Q: How does an antibody grip a site where greasy helical side chains lie right beside charges of both signs? The target is integration host factor subunit alpha, a bacterial DNA-bending protein.

Target sequence: MALTKAEMSEYLFDKLGLSKRDAKELVELFFEEIRRALENGEQVKLSGFGNFDLRDKNQRPGRNPKTGEDIPITARRVVTFRPGQKLKSRVENASPKDE

Starting antibody Fv: VH: QVQLVQSGAEVKKPGSSVKVSCKASGGTISDQVISWVRQAPGQGLEWMGWIVPFLGTTNYAQKFQGRVIITADESSNTAYMELNSLKSEDTAVYYCAKLSPPKDPSGRDSSRTVLDIWGQGTMVTVSS VL: DIVLTQTPLSLPVSLGDQASISCRSSQSLLDSDGDTLLHWYLQKPGQSPKLLIYKVSNRFSGVPDRFSGSGSGTDFTLKISRVEAEDLGVYFCSQNTQLFPTTFGAGTKLELK

This is the structural model for those sequences.
């Protein structure tokens, strides 16, 4: 049981009175904006929810576990999500499932 | 039905800014998608941008990117459009309008919503 | 952006005349769902625009049947079978084939001779 983009689209369809197509495209646009910002090296700050941050990992020694060959682990950019205080508090204070 | 009532006419000097308000009644501003459209005297309509207050997102036409700021205030039930670095070419009537699905006698849904409910317009005159 | 070109820009008429207004788009307005997202607005003097026709040929609520829209692809026409005084004003075609931006034609002013 997981929240999906399709279910978010249905919620926006009902909430905003948009057509189903517009609601779907709005959800896609929201996540595309986040993807584009991160791809461009920008932090994403969603007030009342959390932040997406970027962390660069430097090249470091590594090894092929099958051959034993030394193969450096390449530098790469990693995305992390840090929940905001409001989100943390709401999750911590949620009631256990009723059943 | 949602109604949109805009602030009154303004006269501005070049280089200054204007902030036009659009108050919603008969509904909550965060339930709407509000576009801003302008019309220079004797000219056509030009889409400037929109806000989805529930999501806190905005999108602007490329021509206005960097000069326009569209906001909404849920407590006052009002959307705003601020246009900076005004020029004489910015003299126009500024409209807010909300997206709605059109209704027809057959009850068929549209595949897209349209600009259905418009405010009365706000004349902004930029003169030296 | 999709450009809409209206002709004529001014259309003088007598009451009772048939009127015809053309709108041409720079690219097809057919979307992936098979809808053609061309709309018509009427702006009467001193008023904000009001939706008249959506998706080429569908009359909006309260629009008289003397208004009809037609066309496909890139070429569209609005017709008024018998012009009445309340029909005077500026007609705009509009498209929203993508979520944004909405774009508009330059307008056709329907006015008395």
């Amino acid at each position: 049981m997981a929240l999906t983009k399709a279910e978010m689209s249905e919620y926006l369809f009902d909430k905003l009175g948009l057509s189903k197509r517009d609601a779907k495209e709005l959800v896609e646009l929201f996540f595309e904006e986040i993807r584009r910002a991160l791809e461009n090296g920008e932090q994403v700050k969603l007030s009342g929810f959390g932040n997406f941050d970027l962390r660069d990992k430097n090249q470091r020694p590594g090894r092929n576990p099958k051959t034993g060959e030394d193969i450096p682990i390449t530098a790469r950019r990693v995305v992390t999500f840090r929940p905001g205080q409001k989100l943390k508090s709401r999750v911590e204070n949620a009631s256990p499932k009723d059943e | 039905q949602v109604q949109l009532v805009q602030s009154g006419a303004e006269v501005k000097k070049p280089g200054s800014s204007v902030k036009v308000s659009c108050k919603a009644s008969g509904g909550t501003i965060s339930d709407q998608v509000i576009s801003w459209v302008r019309q220079a005297p004797g000219q056509g309509l030009e889409w400037m941008g929109w806000i989805v207050p529930f999501l806190g997102t905005t999108n602007y036409a490329q021509k206005f990117q960097g000069r326009v700021i569209i906001t909404a205030d849920e407590s006052s039930n009002t959307a705003y459009m601020e246009l900076n670095s005004l020029k004489s070419e910015d003299t126009a009537v500024y409209y807010c309008a909300k997206l709605s699905p059109p209704k027809d006698p057959s009850g068929r849904d549209s595949s897209r919503t349209v600009l259905d409910i418009w405010g009365q317009g706000t004349m902004v005159t930029v003169s030296s | 952006d999709i450009v809409l070109t209206q002709t004529p820009l001014s259309l003088p008429v007598s009451l009772g005349d048939q009127a015809s207004i053309s709108c041409r788009s720079s690219q097809s307005l057919l979307d992936s769902d098979g809808d053609t997202l061309l709309h018509w607005y009427l702006q009467k003097p001193g008023q904000s625009p009001k939706l008249l026709i959506y998706k080429v040929s569908n009359r909006f609520s309260g629009v008289p049947d003397r208004f009809s829209g037609s066309g496909s692809g890139t070429d569209f026409t609005l017709k008024i079978s018998r012009v009445e005084a309340e029909d005077l004003g500026v007609y705009f075609c509009s498209q929203n084939t993508q979520l944004f931006p909405t774009t508009f034609g330059a307008g056709t002013k329907l006015e008395l001779k």

A: It has to cover the nonpolar surface while giving nearby charges suitable partners. Here the helices present Y11, L12, F13, L16, L26, L29 and F30 alongside positive K15 and R21 and negative D22 and E25. A short loop, G17, L18 and S19, offers backbone groups for hydrogen bonding. Antibody residues carry a VH or VL label and are numbered sequentially along each chain; unlabelled residues are the target's. All structures and binding effects here are predicted, not measured.

Q: With the starting antibody as the working design, what does VL L99->G in CDR-L3 do?

A: It scores far below the working design. The leucine rests against D22, E25 and L26, and with glycine no reliable pose emerges. Losing the side chain probably leaves a gap against the helix and loosens the antibody loop.

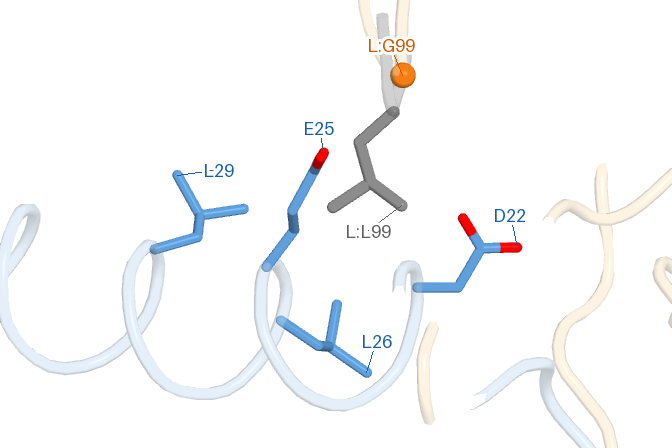
VL L99->G overlaid on the earlier pose near D22, E25, L26 and L29, with the old side chain gray, the new orange and target residues blue. Dashes in these pictures mark polar contacts in a single prediction; only those that persist from model to model count as bonds in the text.

Q: What about VH T113->S in CDR-H3?

A: The variant scores about level, so threonine stays. Serine keeps the side-chain and backbone hydrogen bonds to D22 but gives up the packing against L18 and S19. This suggests that the shared hydroxyl matters more than threonine's methyl group.

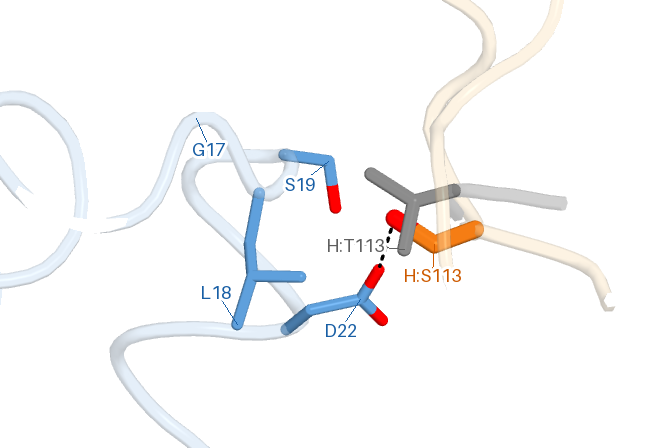
VH T113->S with G17, L18, S19 and D22.

Q: And its neighbor, VH R112->S?

A: That scores far below the working design. Arginine lies against D22 and forms salt bridges with D22 and E25, despite the like charge of R21 nearby. Serine has neither the reach nor the charge to do this, which may explain why its placement on the target is uncertain.

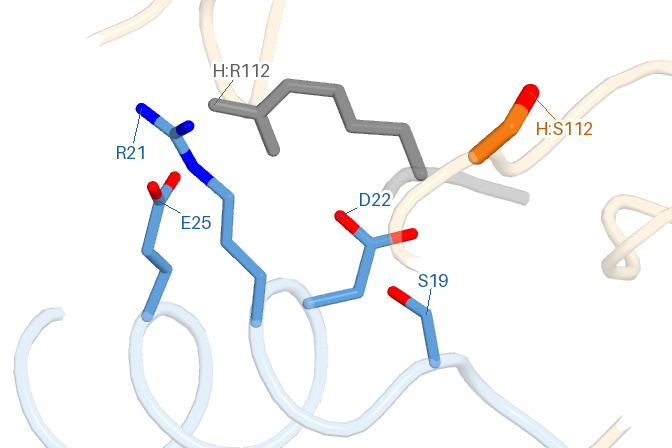
VH R112->S overlaid on the earlier pose, with S19, R21, D22 and E25.

Q: How does VH P101->S, also in CDR-H3, fare?

A: It scores above the working design and takes its place. Proline sits against G17, whereas serine only grazes G17, L18 and S19, and VH L99 now settles against L18. Removing the proline ring frees the backbone and supplies an amide hydrogen, so the gain may come from how the loop fits.

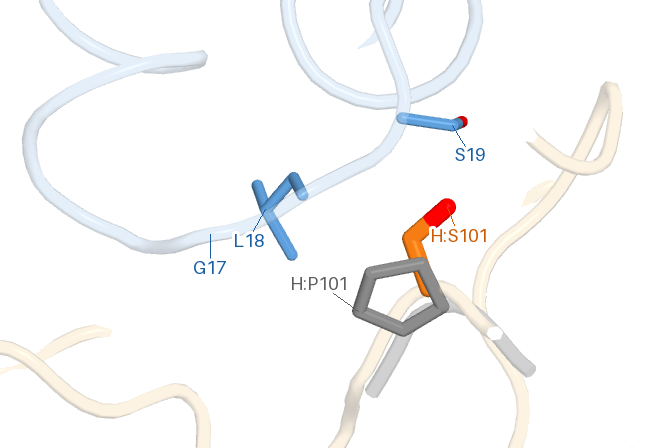
VH P101->S beside G17, L18 and S19.

Q: What happens with VH R112->H?

A: This variant scores below the working design. The salt bridges to D22 and E25 disappear, and histidine merely brushes S19. VL T97 gains a backbone hydrogen bond to R21, but packing on K15, L18 and F30 is lost elsewhere. Shorter and mostly neutral, histidine seems a poor partner for the acidic pair.

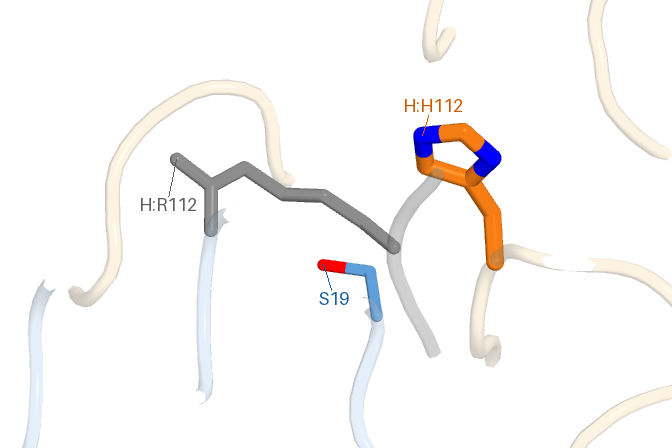
VH R112->H near S19, with the old binder overlaid on the new pose.

Q: What of VH S30->D/VH D31->N/VL T97->H, in CDR-H1 and CDR-L3?

A: Together they score below the working design. VH N31 trades the salt bridge with K15 for a hydrogen bond, VH D30 stays marginal at L16, and VL H97 makes a backbone hydrogen bond to R21. VH S101 gains a backbone bond to G17, while VH L99 loses its packing on L18 and VH R112 its packing on D22. The lost charge pair is a plausible cost, but no replacement is isolated.

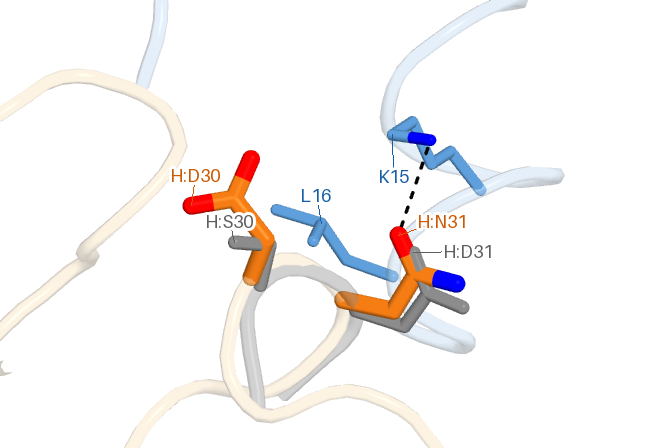
VH D31->N and VH S30->D with K15 and L16.

Q: And VH S30->A/VH V52->Q/VL F100->L?

A: The combination scores far below the working design and has no dependable pose. Beforehand, VH V52 in CDR-H2 touches L26, VL F100 in CDR-L3 touches L29, and VH S30 hardly reaches L16. A polar amide and a smaller hydrophobe could each cover those leucines less well, though the blame cannot be divided.

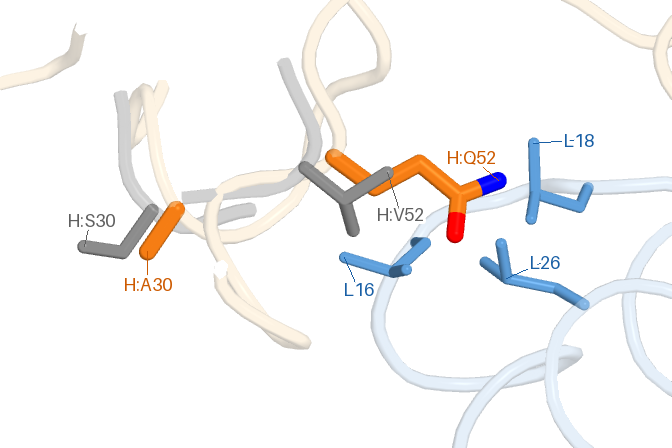
VH V52->Q and VH S30->A overlaid on the earlier pose, with L16, L18 and L26.

Q: How about VH S101->Y/VH R112->I/VL D31->E?

A: This set scores far below the working design, and its pose is unresolved. Isoleucine cannot pair with D22 and E25, tyrosine adds bulk beside the target's loop, and glutamate lengthens the CDR-L1 side chain that pairs with R21. The result fits the other arginine replacements, but any of these changes could contribute.

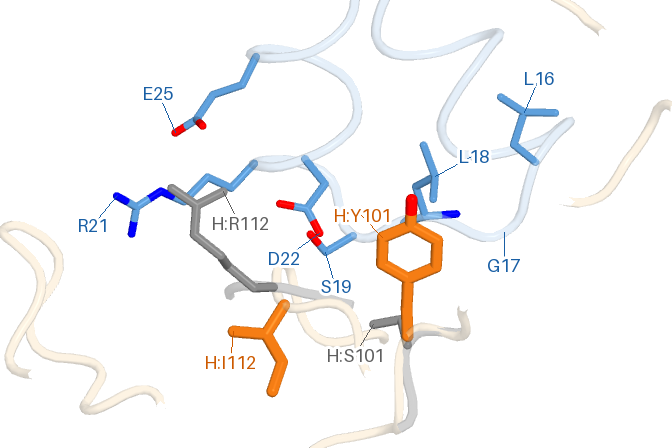
VH S101->Y and VH R112->I overlaid on the earlier pose, with G17, L18, S19, R21, D22 and E25.

Q: What does VH S100->R in CDR-H3 do?

A: It scores about even with the working design and is not kept. Either side chain only skims G17. VH S101 and VH T113 gain hydrogen bonds to the backbone of G17 and S19 respectively, while VH T113 loses packing on S19. The added charge finds no target partner.

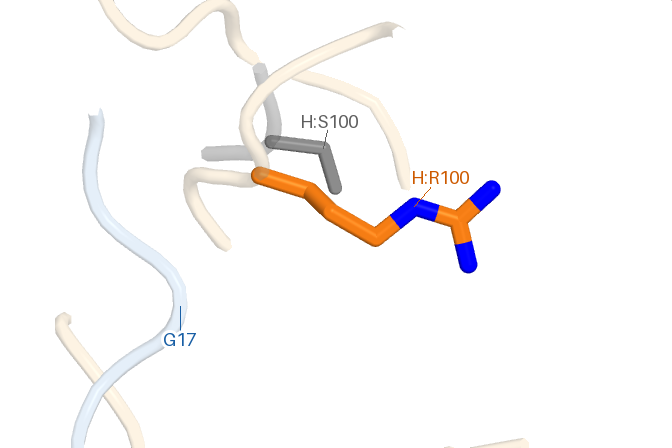
VH S100->R near G17.

Q: And next door, VH L99->E?

A: The variant scores far below the working design. Leucine lies against L18, but glutamate holds no consistent contact. Despite gains elsewhere at L16, G17 and R21, VH L55 slips off L26 and VH R112 loses its packing on D22. A carboxylate is probably costly in this nonpolar spot.

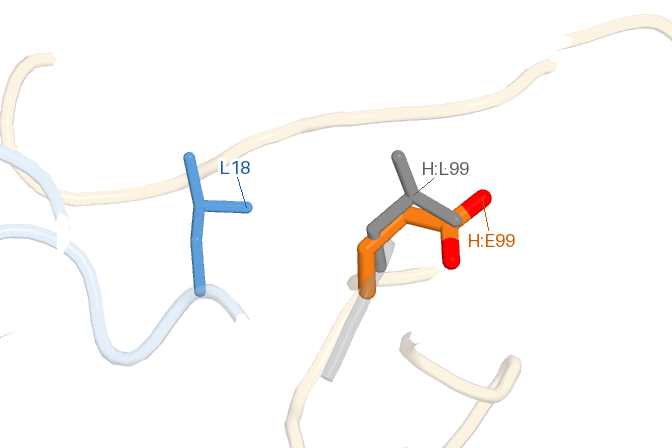
VH L99->E with L18.

Q: What about VH D109->E, further along CDR-H3?

A: It scores above the working design and is carried forward. Both acids make only glancing contact with F13. The replacement keeps the charge and adds a methylene, and the contacts do not explain the gain.

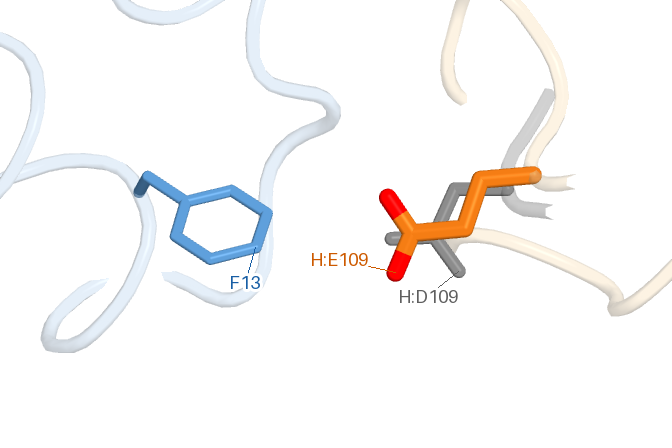
VH D109->E near F13.

Q: How does VH T113->N fare?

A: Asparagine scores below the working design. It hydrogen bonds to G17 and S19 and keeps both the L18 packing and the backbone bond to D22, but loses the side-chain bond to D22. Elsewhere, VH W50 gains contact with L26 and VH F54 loses it with K15. Since serine holds level, a small hydroxyl aimed at D22 appears worth more than extra bonds to the loop.

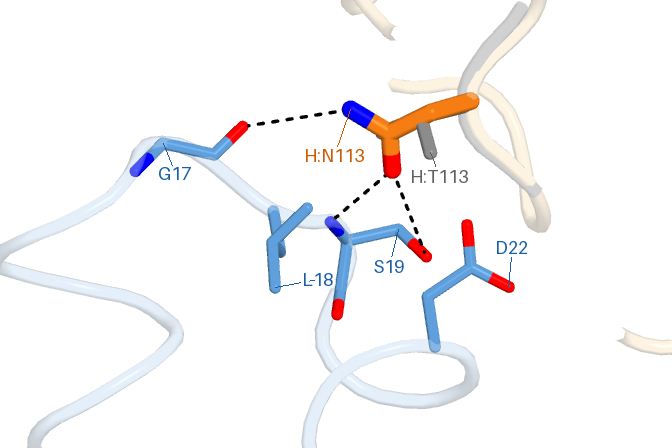
VH T113->N with G17, L18, S19 and D22.

Q: What happens with VH F54->G in CDR-H2?

A: It scores far below the working design. The ring nestles against Y11, L12 and K15, and glycine keeps no stable contact. A hydrogen bond from VH N59 to E33 also goes. The ring likely anchors this edge by covering nonpolar surface, including the lysine's hydrocarbon stem.

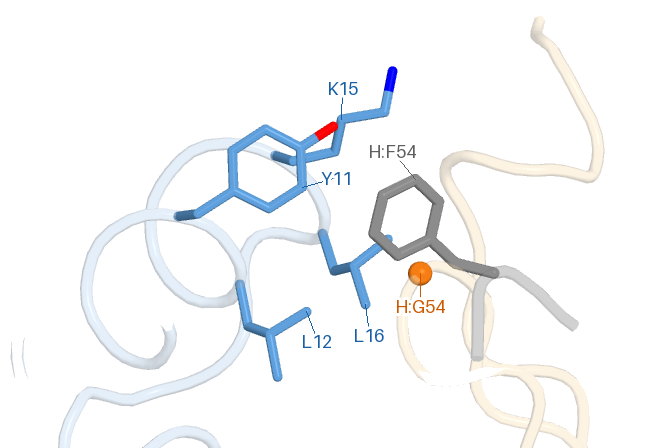
VH F54->G with Y11, L12, K15 and L16.

Q: And VH S30->G in CDR-H1?

A: The score is essentially unchanged, and serine stays. Both residues are at the very fringe of L16, so there seems to be little interaction to lose.

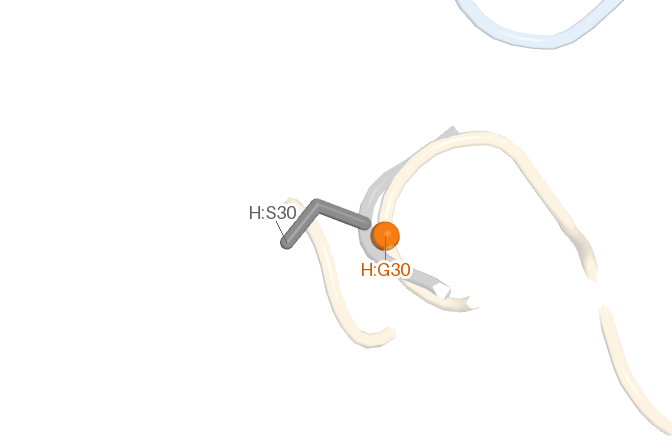
VH S30->G, with no target residue close enough to be drawn.

Q: What of VH Q32->V/VH T57->M/VH K103->Y, spread over the VH CDRs?

A: This variant scores above the working design and replaces it. Where VH T57 touches F30, methionine spans L26, L29 and F30. VH V32 remains peripheral to L16, and VH 103 has no lasting contact before or after. VH W50 takes over L29 from VL F100, which gains L18, and VH S101 meets S19. VH L55 leaves L12, and the VH N59 bond to E33 is lost. Flexible, nonpolar methionine is an appealing explanation, but the credit belongs to the set.

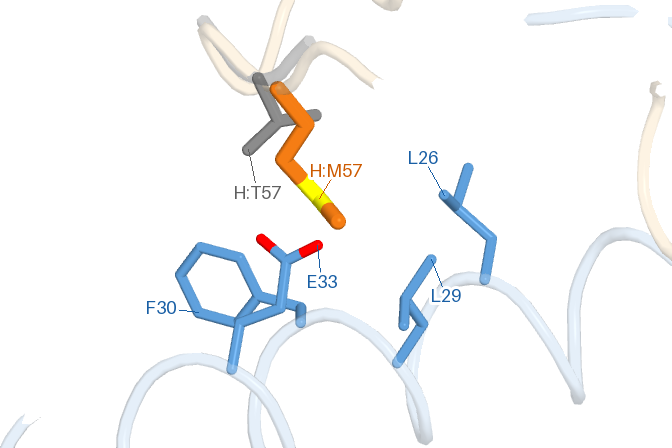
VH T57->M with L26, L29, F30 and E33.

Q: How about VH L55->V/VL D33->Y/VL L99->I?

A: These score far below the working design. VH V55 no longer holds L26, VL Y33 lies against R21 without the former salt bridge, and VL I99 has only a faint touch on D22, E25 and L26. VL F100 also loses L18 and D22, while VH R108 gains F13 and G17. Altered shape and lost charge may both matter; their effects are not separated.

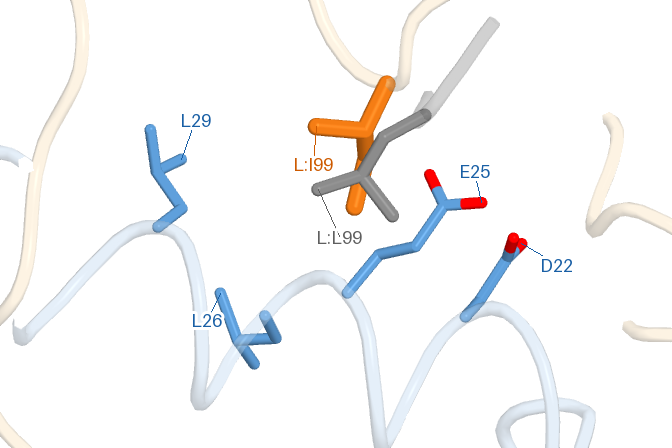
VL L99->I with D22, E25, L26 and L29.

Q: What does VH D31->Y do?

A: It scores far below the working design, with no trustworthy pose. Aspartate forms a salt bridge with K15, which a bulky neutral ring cannot reproduce. Lost charge, crowding or both could be responsible.

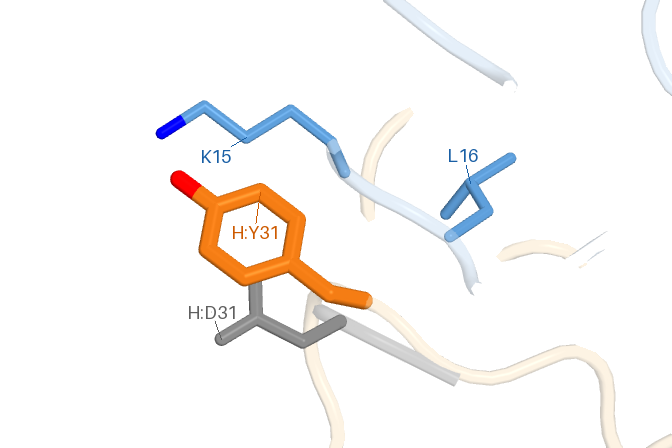
VH D31->Y overlaid on the earlier pose, with K15 and L16.

Q: And VH D31->E/VH V32->Y/VH V33->W?

A: The trio scores far below the working design and cannot be placed with confidence. Glutamate preserves the charge facing K15 but changes its reach. The valines only just meet L16 and, for VH V33, L18. Large rings there may crowd the site or distort CDR-H1, so this does not show that glutamate alone is harmful.

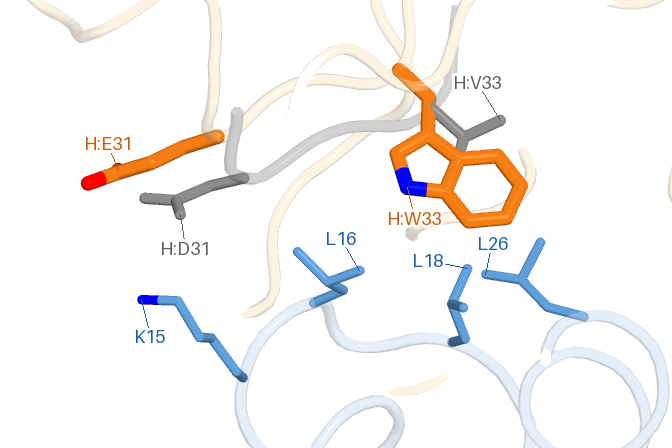
VH V33->W and VH D31->E overlaid on the earlier pose, with K15, L16, L18 and L26.

Q: Which design comes out best overall?

A: The one carrying VH Q32->V/VH T57->M/VH S101/VH D109->E/VH K103->Y, where the serine comes from VH P101->S. It scores far above the starting antibody, and its predicted interface is moderately confident.

Final sequences: VH: QVQLVQSGAEVKKPGSSVKVSCKASGGTISDVVISWVRQAPGQGLEWMGWIVPFLGMTNYAQKFQGRVIITADESSNTAYMELNSLKSEDTAVYYCAKLSSPYDPSGRESSRTVLDIWGQGTMVTVSS VL: DIVLTQTPLSLPVSLGDQASISCRSSQSLLDSDGDTLLHWYLQKPGQSPKLLIYKVSNRFSGVPDRFSGSGSGTDFTLKISRVEAEDLGVYFCSQNTQLFPTTFGAGTKLELK

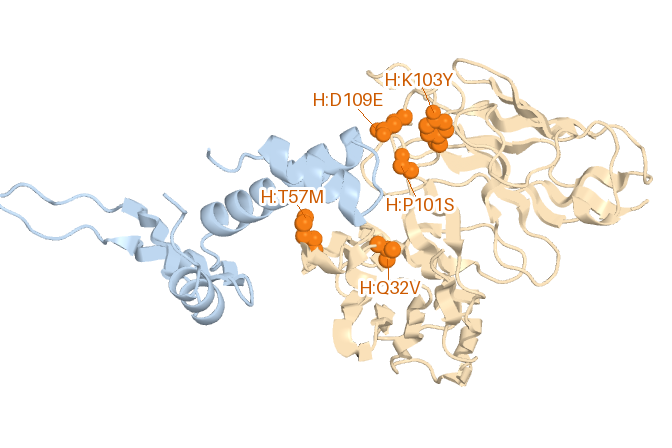
The final complex, with the target pale blue, the binder pale orange and side chains that differ from the start as orange spheres.

Q: So what does this target want from a binder?

A: The predictions favor nonpolar coverage with well-placed charges. An aromatic ring at VH 54 covers Y11, L12 and K15, while VH W50, VH V52, VH L55 and VH M57 share the patch of L26, L29 and F30. Leucine suits both VL 99, against D22 and E25, and VH 99, near L18. Arginine at VH 112 pairs with D22 and E25, and a small hydroxyl side chain at VH 113 bonds to D22. Aspartates answer the positive charges: VH D31 for K15, and VL D31 and VL D33 for R21.

Serine is preferred to proline at VH 101, where the final model bonds its backbone to G17, and glutamate is preferred at VH 109 for reasons that remain unclear. The predictions argue against stripping VH F54 or VL L99 to glycine, putting an acid at VH 99, giving up the salt bridges and, less certainly, loading CDR-H1 with large rings.